Nanobody substitutions against a bacterial helix-turn-helix transcriptional regulator

The target is a bacterial helix-turn-helix transcriptional regulator: MKNNLQYIRKESRISQKKFADKIGISRPYLSRIENGKVNPSLEIAHKISLETGKTINEIFFDFAVNHSKL

The starting nanobody, numbered sequentially along its chain: QVQLQESGGGLVQPGGSLRLSCAASGFDFHRYTMNWVRQAPGEGREWVSSIGTTGIITYYADSVKGRFTIARDNVKNTLYLLMDSLKSDDTAVYYCAGSNIFFDGDISYFTSWGQGTQVTVSS

Co-folded model of the target and the binder:
């Protein structure tokens, strides 16, 4: 399922390795989540929400629109 | 262009209160985590508080928990820091900063910064 996680991470210039380490998952697992190949558990989705300061909807379910970036 | 402008600093006695504001323009404010960072004279920058995109999730440094309240108004594109029970140790320049993520308050990931507002707590 498509999601915004890769976009959020890349815009923040954080490597997959560093982001995965912070969340407590492997880098390959993060890569599969970012590419929509797997869905994370609720526990992992919650950790991602807390570490980004964004809602689960914003990360995993929000529709893509053009926005003025920071 | 992205602009962040802090205001509301000043001189206050210990135990006093101040309300800082940060006016934001040039970007979609509601999509970003917002942050307060302070820098005391001769010190490095210290993360103070952060607030998630909706204003519901808030984060505080241990040194300010229970005394400071972060808030945001996504209609007015304004970030706030209500500071109560101020101590001399709170004397610093306070900066507003935006970021795509919170990431444990690591200020190396904050992408846009205001010019700062001086808070001085002295008797």
């Amino acid at each position: 399922m498509k999601n915004n996680l890769q976009y959020i991470r890349k815009e923040s210039r954080i490597s997959q390795k560093k982001f995965a380490d912070k969340i407590g998952i492997s880098r390959p697992y993060l890569s599969r989540i970012e590419n929509g190949k797997v869905n994370p558990s609720l526990e992992i989705a919650h950790k991602i929400s807390l570490e980004t300061g964004k809602t689960i909807n914003e990360i995993f379910f929000d529709f893509a629109v053009n926005h003025s970036k920071l | 262009q992205v602009q962040l402008q802090e205001s509301g600093g000043g001189l206050v006695q210990p135990g006093g209160s101040l309300r800082l504001s940060c006016a934001a323009s040039g970007f979609d404010f509601h999509r970003y985590t917002m942050n307060w960072v302070r820098q005391a004279p001769g010190e490095g920058r210290e993360w103070v508080s952060s607030i998630g995109t909706t204003g519901i999730i808030t984060y505080y440094a241990d040194s300010v928990k229970g005394r400071f309240t972060i808030a945001r108004d996504n209609v007015k594109n304004t970030l706030y820091l209500l500071m109560d029970s101020l101590k001399s140790d709170d004397t610093a320049v306070y900066y507003c900063a935006g970021s795509n993520i919170f990431f444990d308050g690591d200020i190396s990931y904050f992408t846009s910064w205001g010019q700062g507002t001086q808070v001085t707590v002295s008797s």

Every structure and binding outcome here is computed, and none is measured.

1. Thr33 to Val, in CDR1, is predicted to bind better. The threonine hydrogen-bonds to the backbone of target Thr52, whereas valine rests against target Gly53. The two side chains have nearly the same shape, so this spot seems to suit a methyl better than a hydroxyl. The Val33 variant becomes the incumbent, the design to beat.

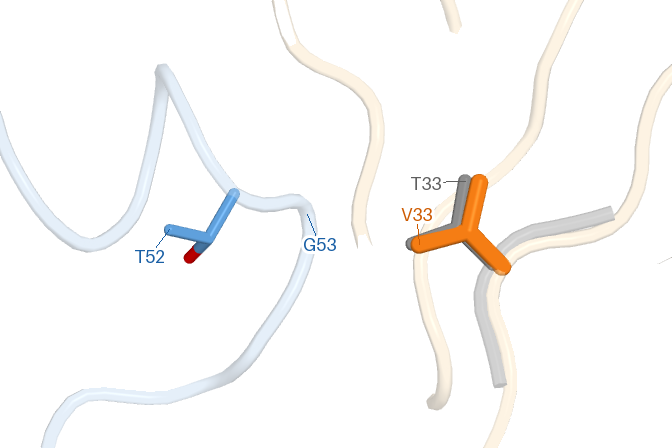
Thr33 to Val, with the old side chain in gray, the new one in orange, and target Thr52 and Gly53 in blue. In every panel, a dashed line is a polar contact in that particular model; the text goes by what most predictions agree on, which may be fewer bonds.

2. Thr53 to Tyr, in CDR2, is evaluated and hurts predicted binding badly. Thr53 pairs backbone to backbone with target Gly53, lies against target Lys54 and Glu58, and hydrogen-bonds to that glutamate. The tyrosine variant cannot be placed reliably on the target, probably because the ring is too large for so close an approach.

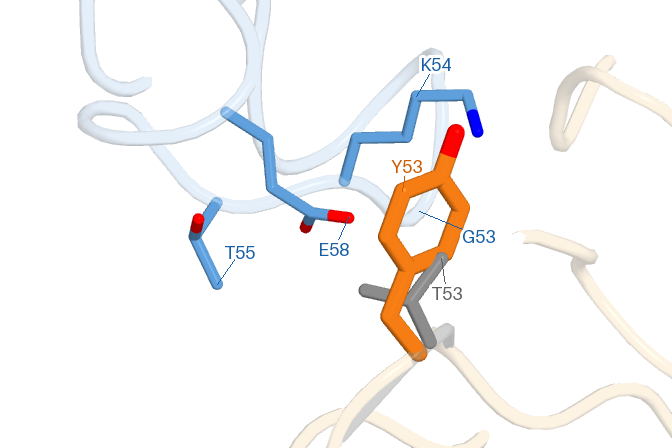
Thr53 to Tyr, overlaid on the earlier pose, with target Gly53, Lys54, Thr55 and Glu58.

3. Versus the incumbent, the Ser99 to Ile variant is predicted to be much the weaker binder. This CDR3 serine only grazes target Leu70, yet with isoleucine no convincing complex emerges. So little direct contact cannot account for the drop; a branched, nonpolar side chain may instead disturb the base of the loop.

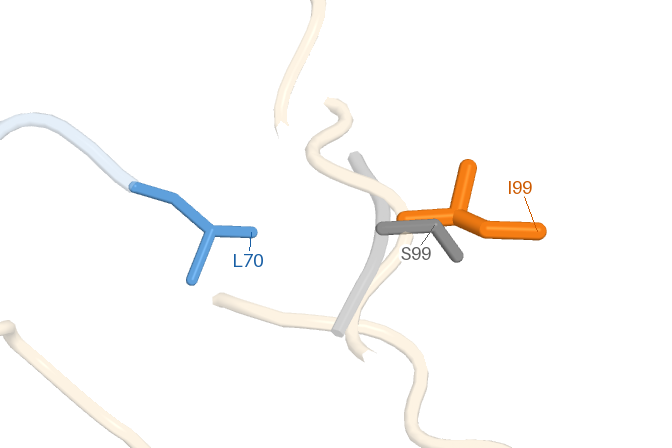
Ser99 to Ile, overlaid on the earlier pose, with target Leu70.

4. With Ser99 to Arg on the binder, predicted affinity falls far below the incumbent's. The serine's glancing contact with target Leu70 gives way to an uncertain binding mode. Arginine and isoleucine differ greatly in chemistry but both outsize serine, which suggests a shortage of room.

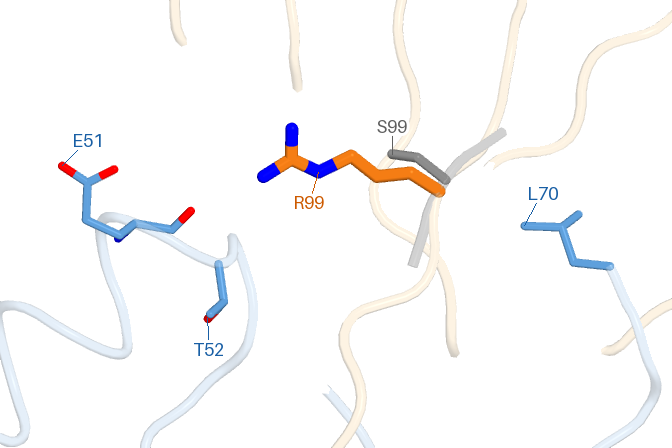
Ser99 to Arg, overlaid on the earlier pose, with target Glu51, Thr52 and Leu70.

5. For Thr111 to Gln, in CDR3, the prediction is better binding. Threonine scarcely reaches target Leu70, while the longer glutamine packs against it. Elsewhere, binder Tyr59 gains a hydrogen bond to the backbone of target Gly53. The extra reach plausibly helps cover the hydrophobic leucine, and Gln111 joins Val33 in the incumbent.

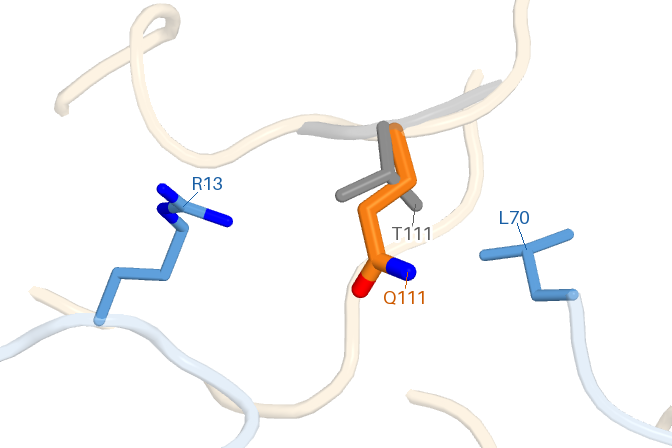
Thr111 to Gln, with target Arg13 and Leu70.

6. Testing Phe27 to Trp, in CDR1, shows severe harm to modelled binding. Phenylalanine sits against target Leu70, but tryptophan keeps no lasting hold on the target. Binder Val2 also loses Leu70, and binder Asp28 loses its packing and backbone pairing with target Ser68. The larger ring appears to unseat the target's C-terminal tail.

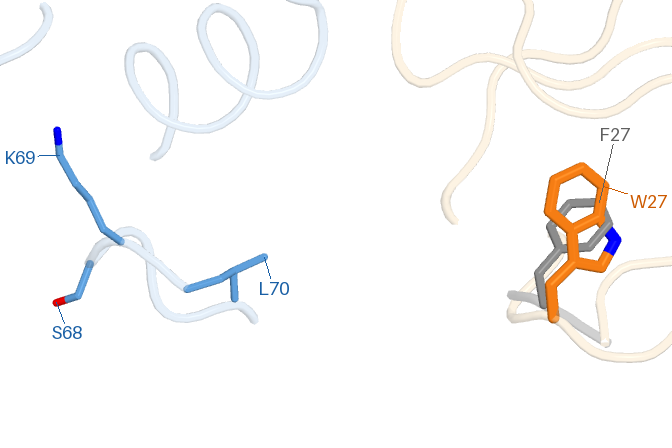
Phe27 to Trp, with target Ser68, Lys69 and Leu70.

7. Compared with the incumbent, the Arg31 to Thr variant is expected to bind far more weakly. This CDR1 arginine forms a salt bridge with target Asp62, leans on target His67, and hydrogen-bonds through its backbone to target Lys54. Threonine has neither its charge nor its length, which may be why the variant finds no dependable pose.

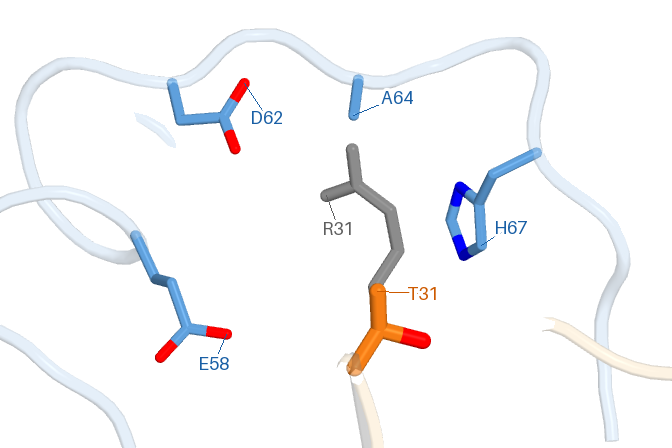
Arg31 to Thr, overlaid on the earlier pose, with target Glu58, Asp62, Ala64 and His67.

8. With Tyr59 to Asn in CDR2, computed affinity decreases sharply relative to the incumbent. The tyrosine hydrogen-bonds to the target backbone at Leu50 and Gly53; with asparagine, the binder's placement is uncertain. An amide can make hydrogen bonds too, but this one is probably too short to span the gap.

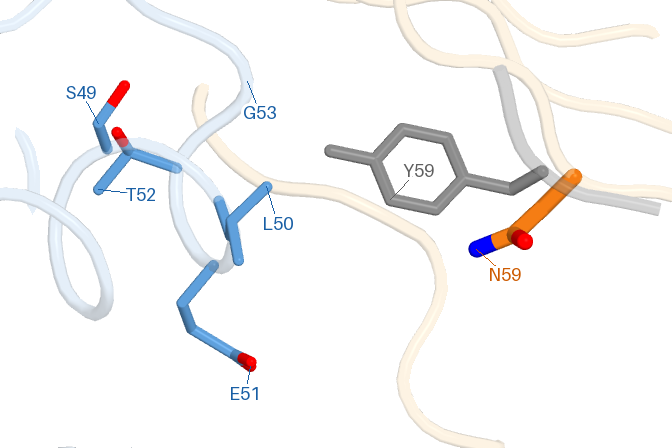
Tyr59 to Asn, with target Ser49 through Gly53.

9. Asn100 to Gly, in CDR3, is predicted to be far worse. Asn100 hydrogen-bonds to the backbone of target Ile8 and to target Ser12 and Lys54, all of which glycine merely brushes. Binder Tyr59 loses its hydrogen bonds, and binder Phe103 leaves target Ile14. Binder Tyr32 and Thr53 gain contacts, but these apparently cannot replace the asparagine's polar network.

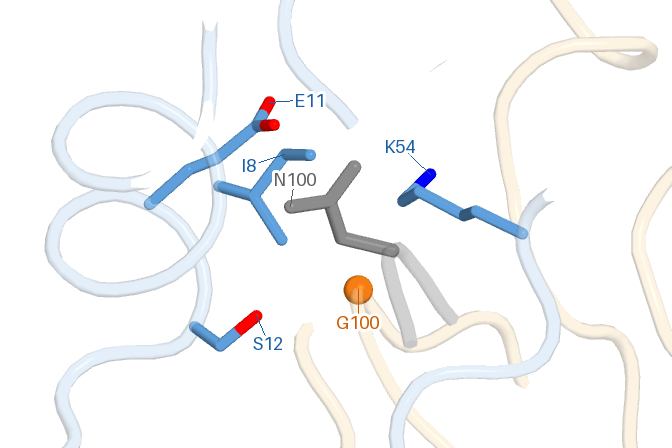
Asn100 to Gly, with target Ile8, Glu11, Ser12 and Lys54.

10. Gly98 to Arg, at the base of CDR3, hurts binding when modelled. Glycine lightly touches target Leu70, and arginine finds no stable partner on the target. Binder Val2 and Phe27 both come off Leu70, and binder Asp28 loses its backbone pairing with target Ser68. The added bulk likely intrudes where the tail sits.

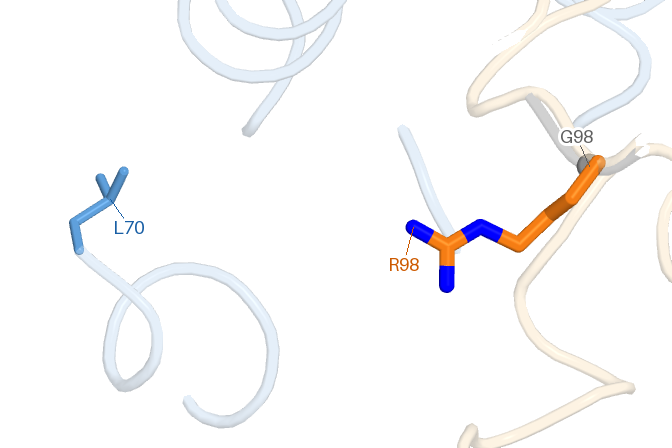
Gly98 to Arg, with target Leu70.

11. Against the incumbent, the Asn100 to Gln variant is predicted to be a far weaker binder. Where asparagine links target Ile8, Ser12 and Lys54, glutamine yields no trustworthy arrangement. The amide is retained and only a methylene is added, so the network seems to depend on exact length.

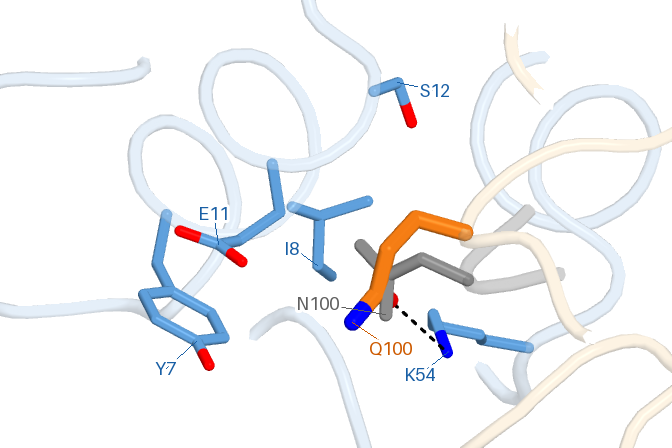
Asn100 to Gln, with target Tyr7, Ile8, Glu11, Ser12 and Lys54.

12. With Ser99 to Leu, expected affinity drops steeply from the incumbent's. Serine has only its faint contact with target Leu70 to lose, yet the leucine variant has no well-defined pose. Leucine branches farther from the backbone than isoleucine, so size looks a likelier problem than the branch point.

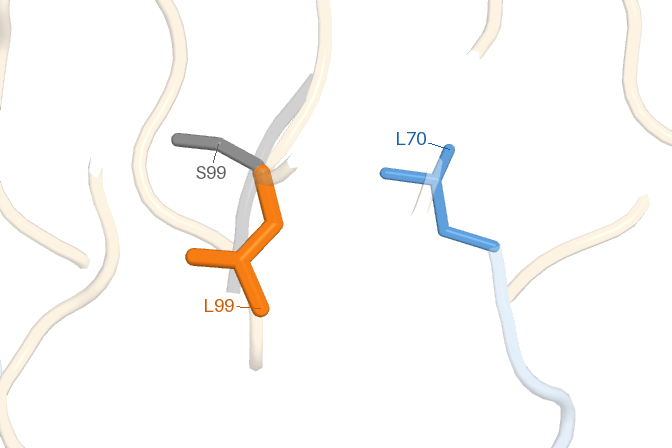
Ser99 to Leu, overlaid on the earlier pose, with target Leu70.

13. For Phe102 to Ile, in CDR3, the computed verdict is much worse. Isoleucine keeps the packing and backbone pairing with target Thr52 and also touches target Gly53. Binder Asn100 gains contact with target Glu11, while binder Tyr59 loses its bond to the Gly53 backbone. These modest shifts do not explain so large a loss.

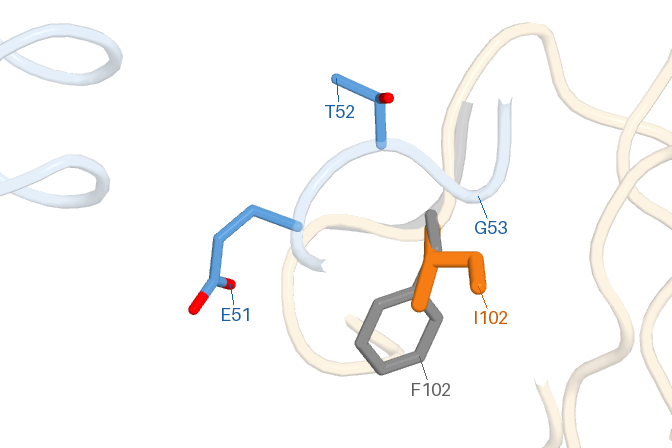
Phe102 to Ile, with target Glu51, Thr52 and Gly53.

14. On evaluation, Asp28 to Thr in CDR1 hurts predicted binding. Aspartate nestles against target Ser68 and hydrogen-bonds to its backbone, whereas threonine makes no persistent contact. Binder Tyr32 loses its packing on target Lys69 and its bond to the Leu70 backbone, and binder Tyr59 its bond to target Gly53. Asp28 probably helps position the tail for its neighbours.

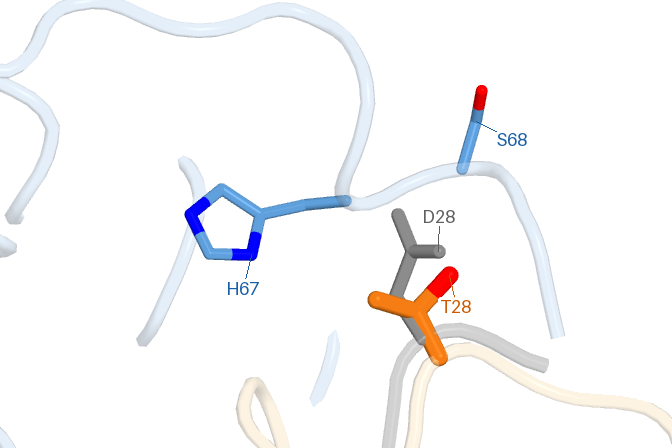
Asp28 to Thr, with target His67 and Ser68.

15. Versus the incumbent, the Asn100 to His variant is expected to be the weaker binder. Histidine keeps the main-chain hydrogen bond to target Lys54 and lies against target Glu11, but gives up the asparagine's other bonds. Binder Val2 and Asp28 also lose contacts with the tail. Remaining partly engaged may be why histidine costs less than glycine or glutamine.

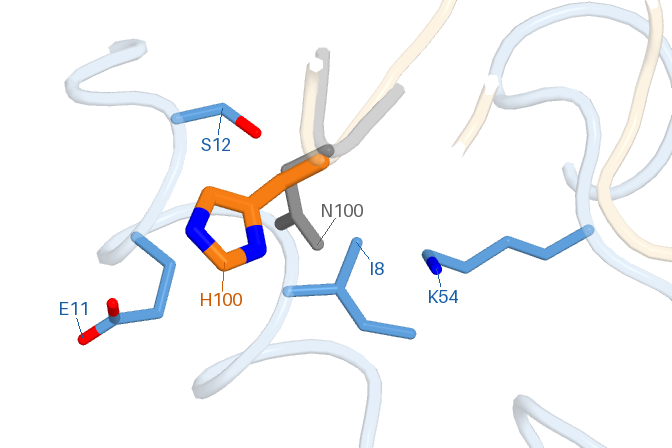
Asn100 to His, with target Ile8, Glu11, Ser12 and Lys54.

16. With Arg31 to Asn, modelled affinity is greatly reduced relative to the incumbent. The arginine engages target Lys54, Asp62 and His67, while the asparagine variant cannot be positioned with confidence. As with threonine, a short, neutral polar group seems a poor stand-in for a long cation.

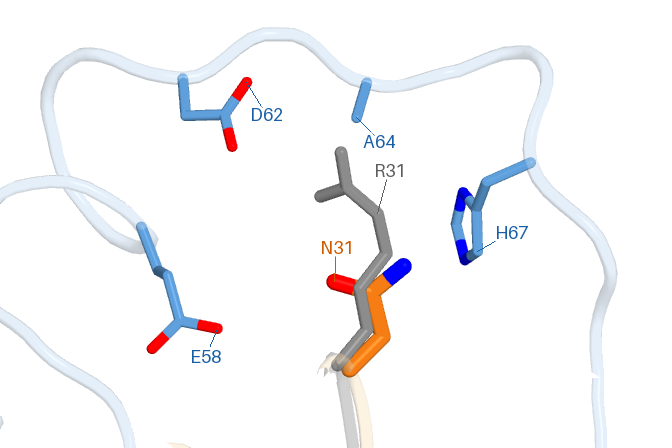
Arg31 to Asn, overlaid on the earlier pose, with target Glu58, Asp62, Ala64 and His67.

17. Val33 to Ile is predicted to bind far worse. Valine fits against target Gly53, but one more carbon leaves the complex poorly defined. Packing on a glycine means packing on main chain, which presumably has little give.

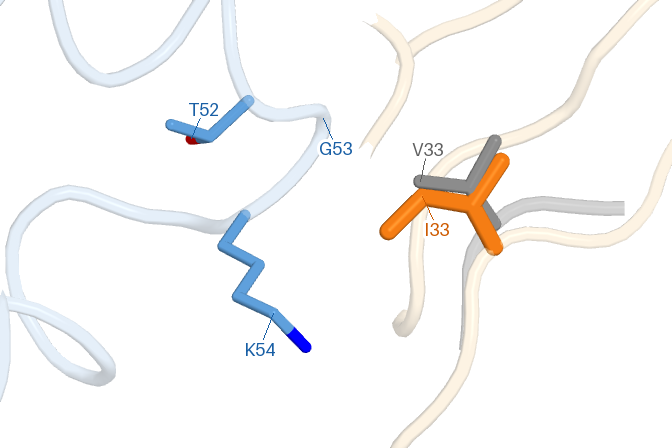
Val33 to Ile, with target Thr52, Gly53 and Lys54.

18. Asp104 to Arg, in CDR3, is evaluated and helps predicted binding greatly. Aspartate forms a salt bridge with target Lys22 but sits near the like charge of target Glu51. Arginine bridges to Glu51 instead, and turning that repulsion into attraction is the likely benefit. Binder Tyr32 gains hydrogen bonds to target Glu11 and His67, while binder Tyr59, Ile101 and Phe103 release target Gly53, Ile14 and Lys18, respectively. Arg104 is kept.

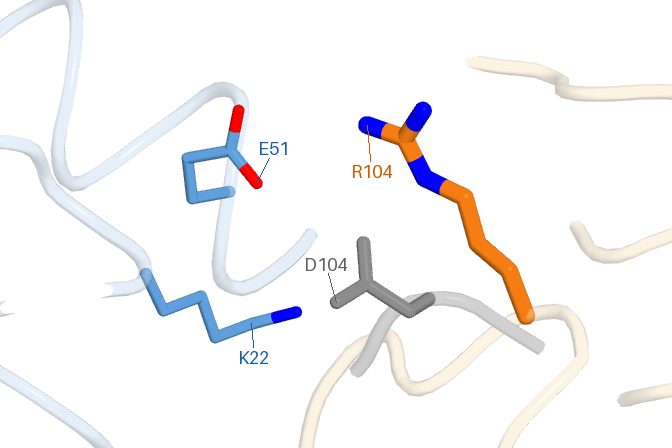
Asp104 to Arg, with target Lys22 and Glu51.

The best design overall carries Thr33 to Val, Thr111 to Gln and Asp104 to Arg. It is predicted to bind far better than the start, with a confidently modelled interface.

Its sequence: QVQLQESGGGLVQPGGSLRLSCAASGFDFHRYVMNWVRQAPGEGREWVSSIGTTGIITYYADSVKGRFTIARDNVKNTLYLLMDSLKSDDTAVYYCAGSNIFFRGDISYFQSWGQGTQVTVSS

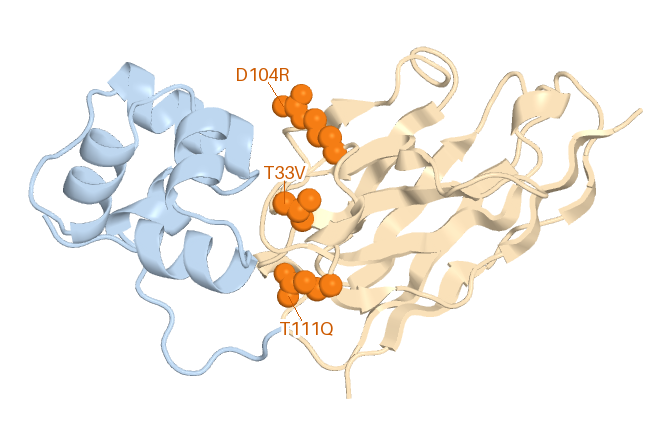
The whole final complex, with the target in pale blue, the binder in pale orange, and the Val33, Gln111 and Arg104 side chains as orange spheres.

The predictions favor a binder that cradles the target's tail. Binder Val2, Phe27, Tyr32, Gln111 and Ser112 gather around target Leu70, while binder Asp28 holds the backbone of target Ser68. Glutamine's reach is useful at 111, but phenylalanine is preferred to tryptophan at 27, and aspartate to threonine at 28. Position 31 favors arginine over short polar residues. In the final model it still lies on target His67 but lacks the Asp62 salt bridge, so length may matter as well as charge.

Along target Leu50 to Lys54, the predictions favor a close fit and complementary charge. That means compact Val33 and Thr53 on the binder, aromatic Tyr59 and Phe102, and a positive Arg104 facing target Glu51. Binder Asn100 ties this stretch to target Ile8 and Ser12, and outperforms every replacement tried. Binder Ile101, Phe103 and Tyr109 cover the patch around target Ile14 and Phe19, though their preferences are untested.

The changes to avoid, on these predictions, are added bulk at binder positions 27, 33, 53, 98 and 99, shorter side chains at 31 and 59, loss of the ring at 102, and disturbance of the hydrogen bonds at 28 and 100.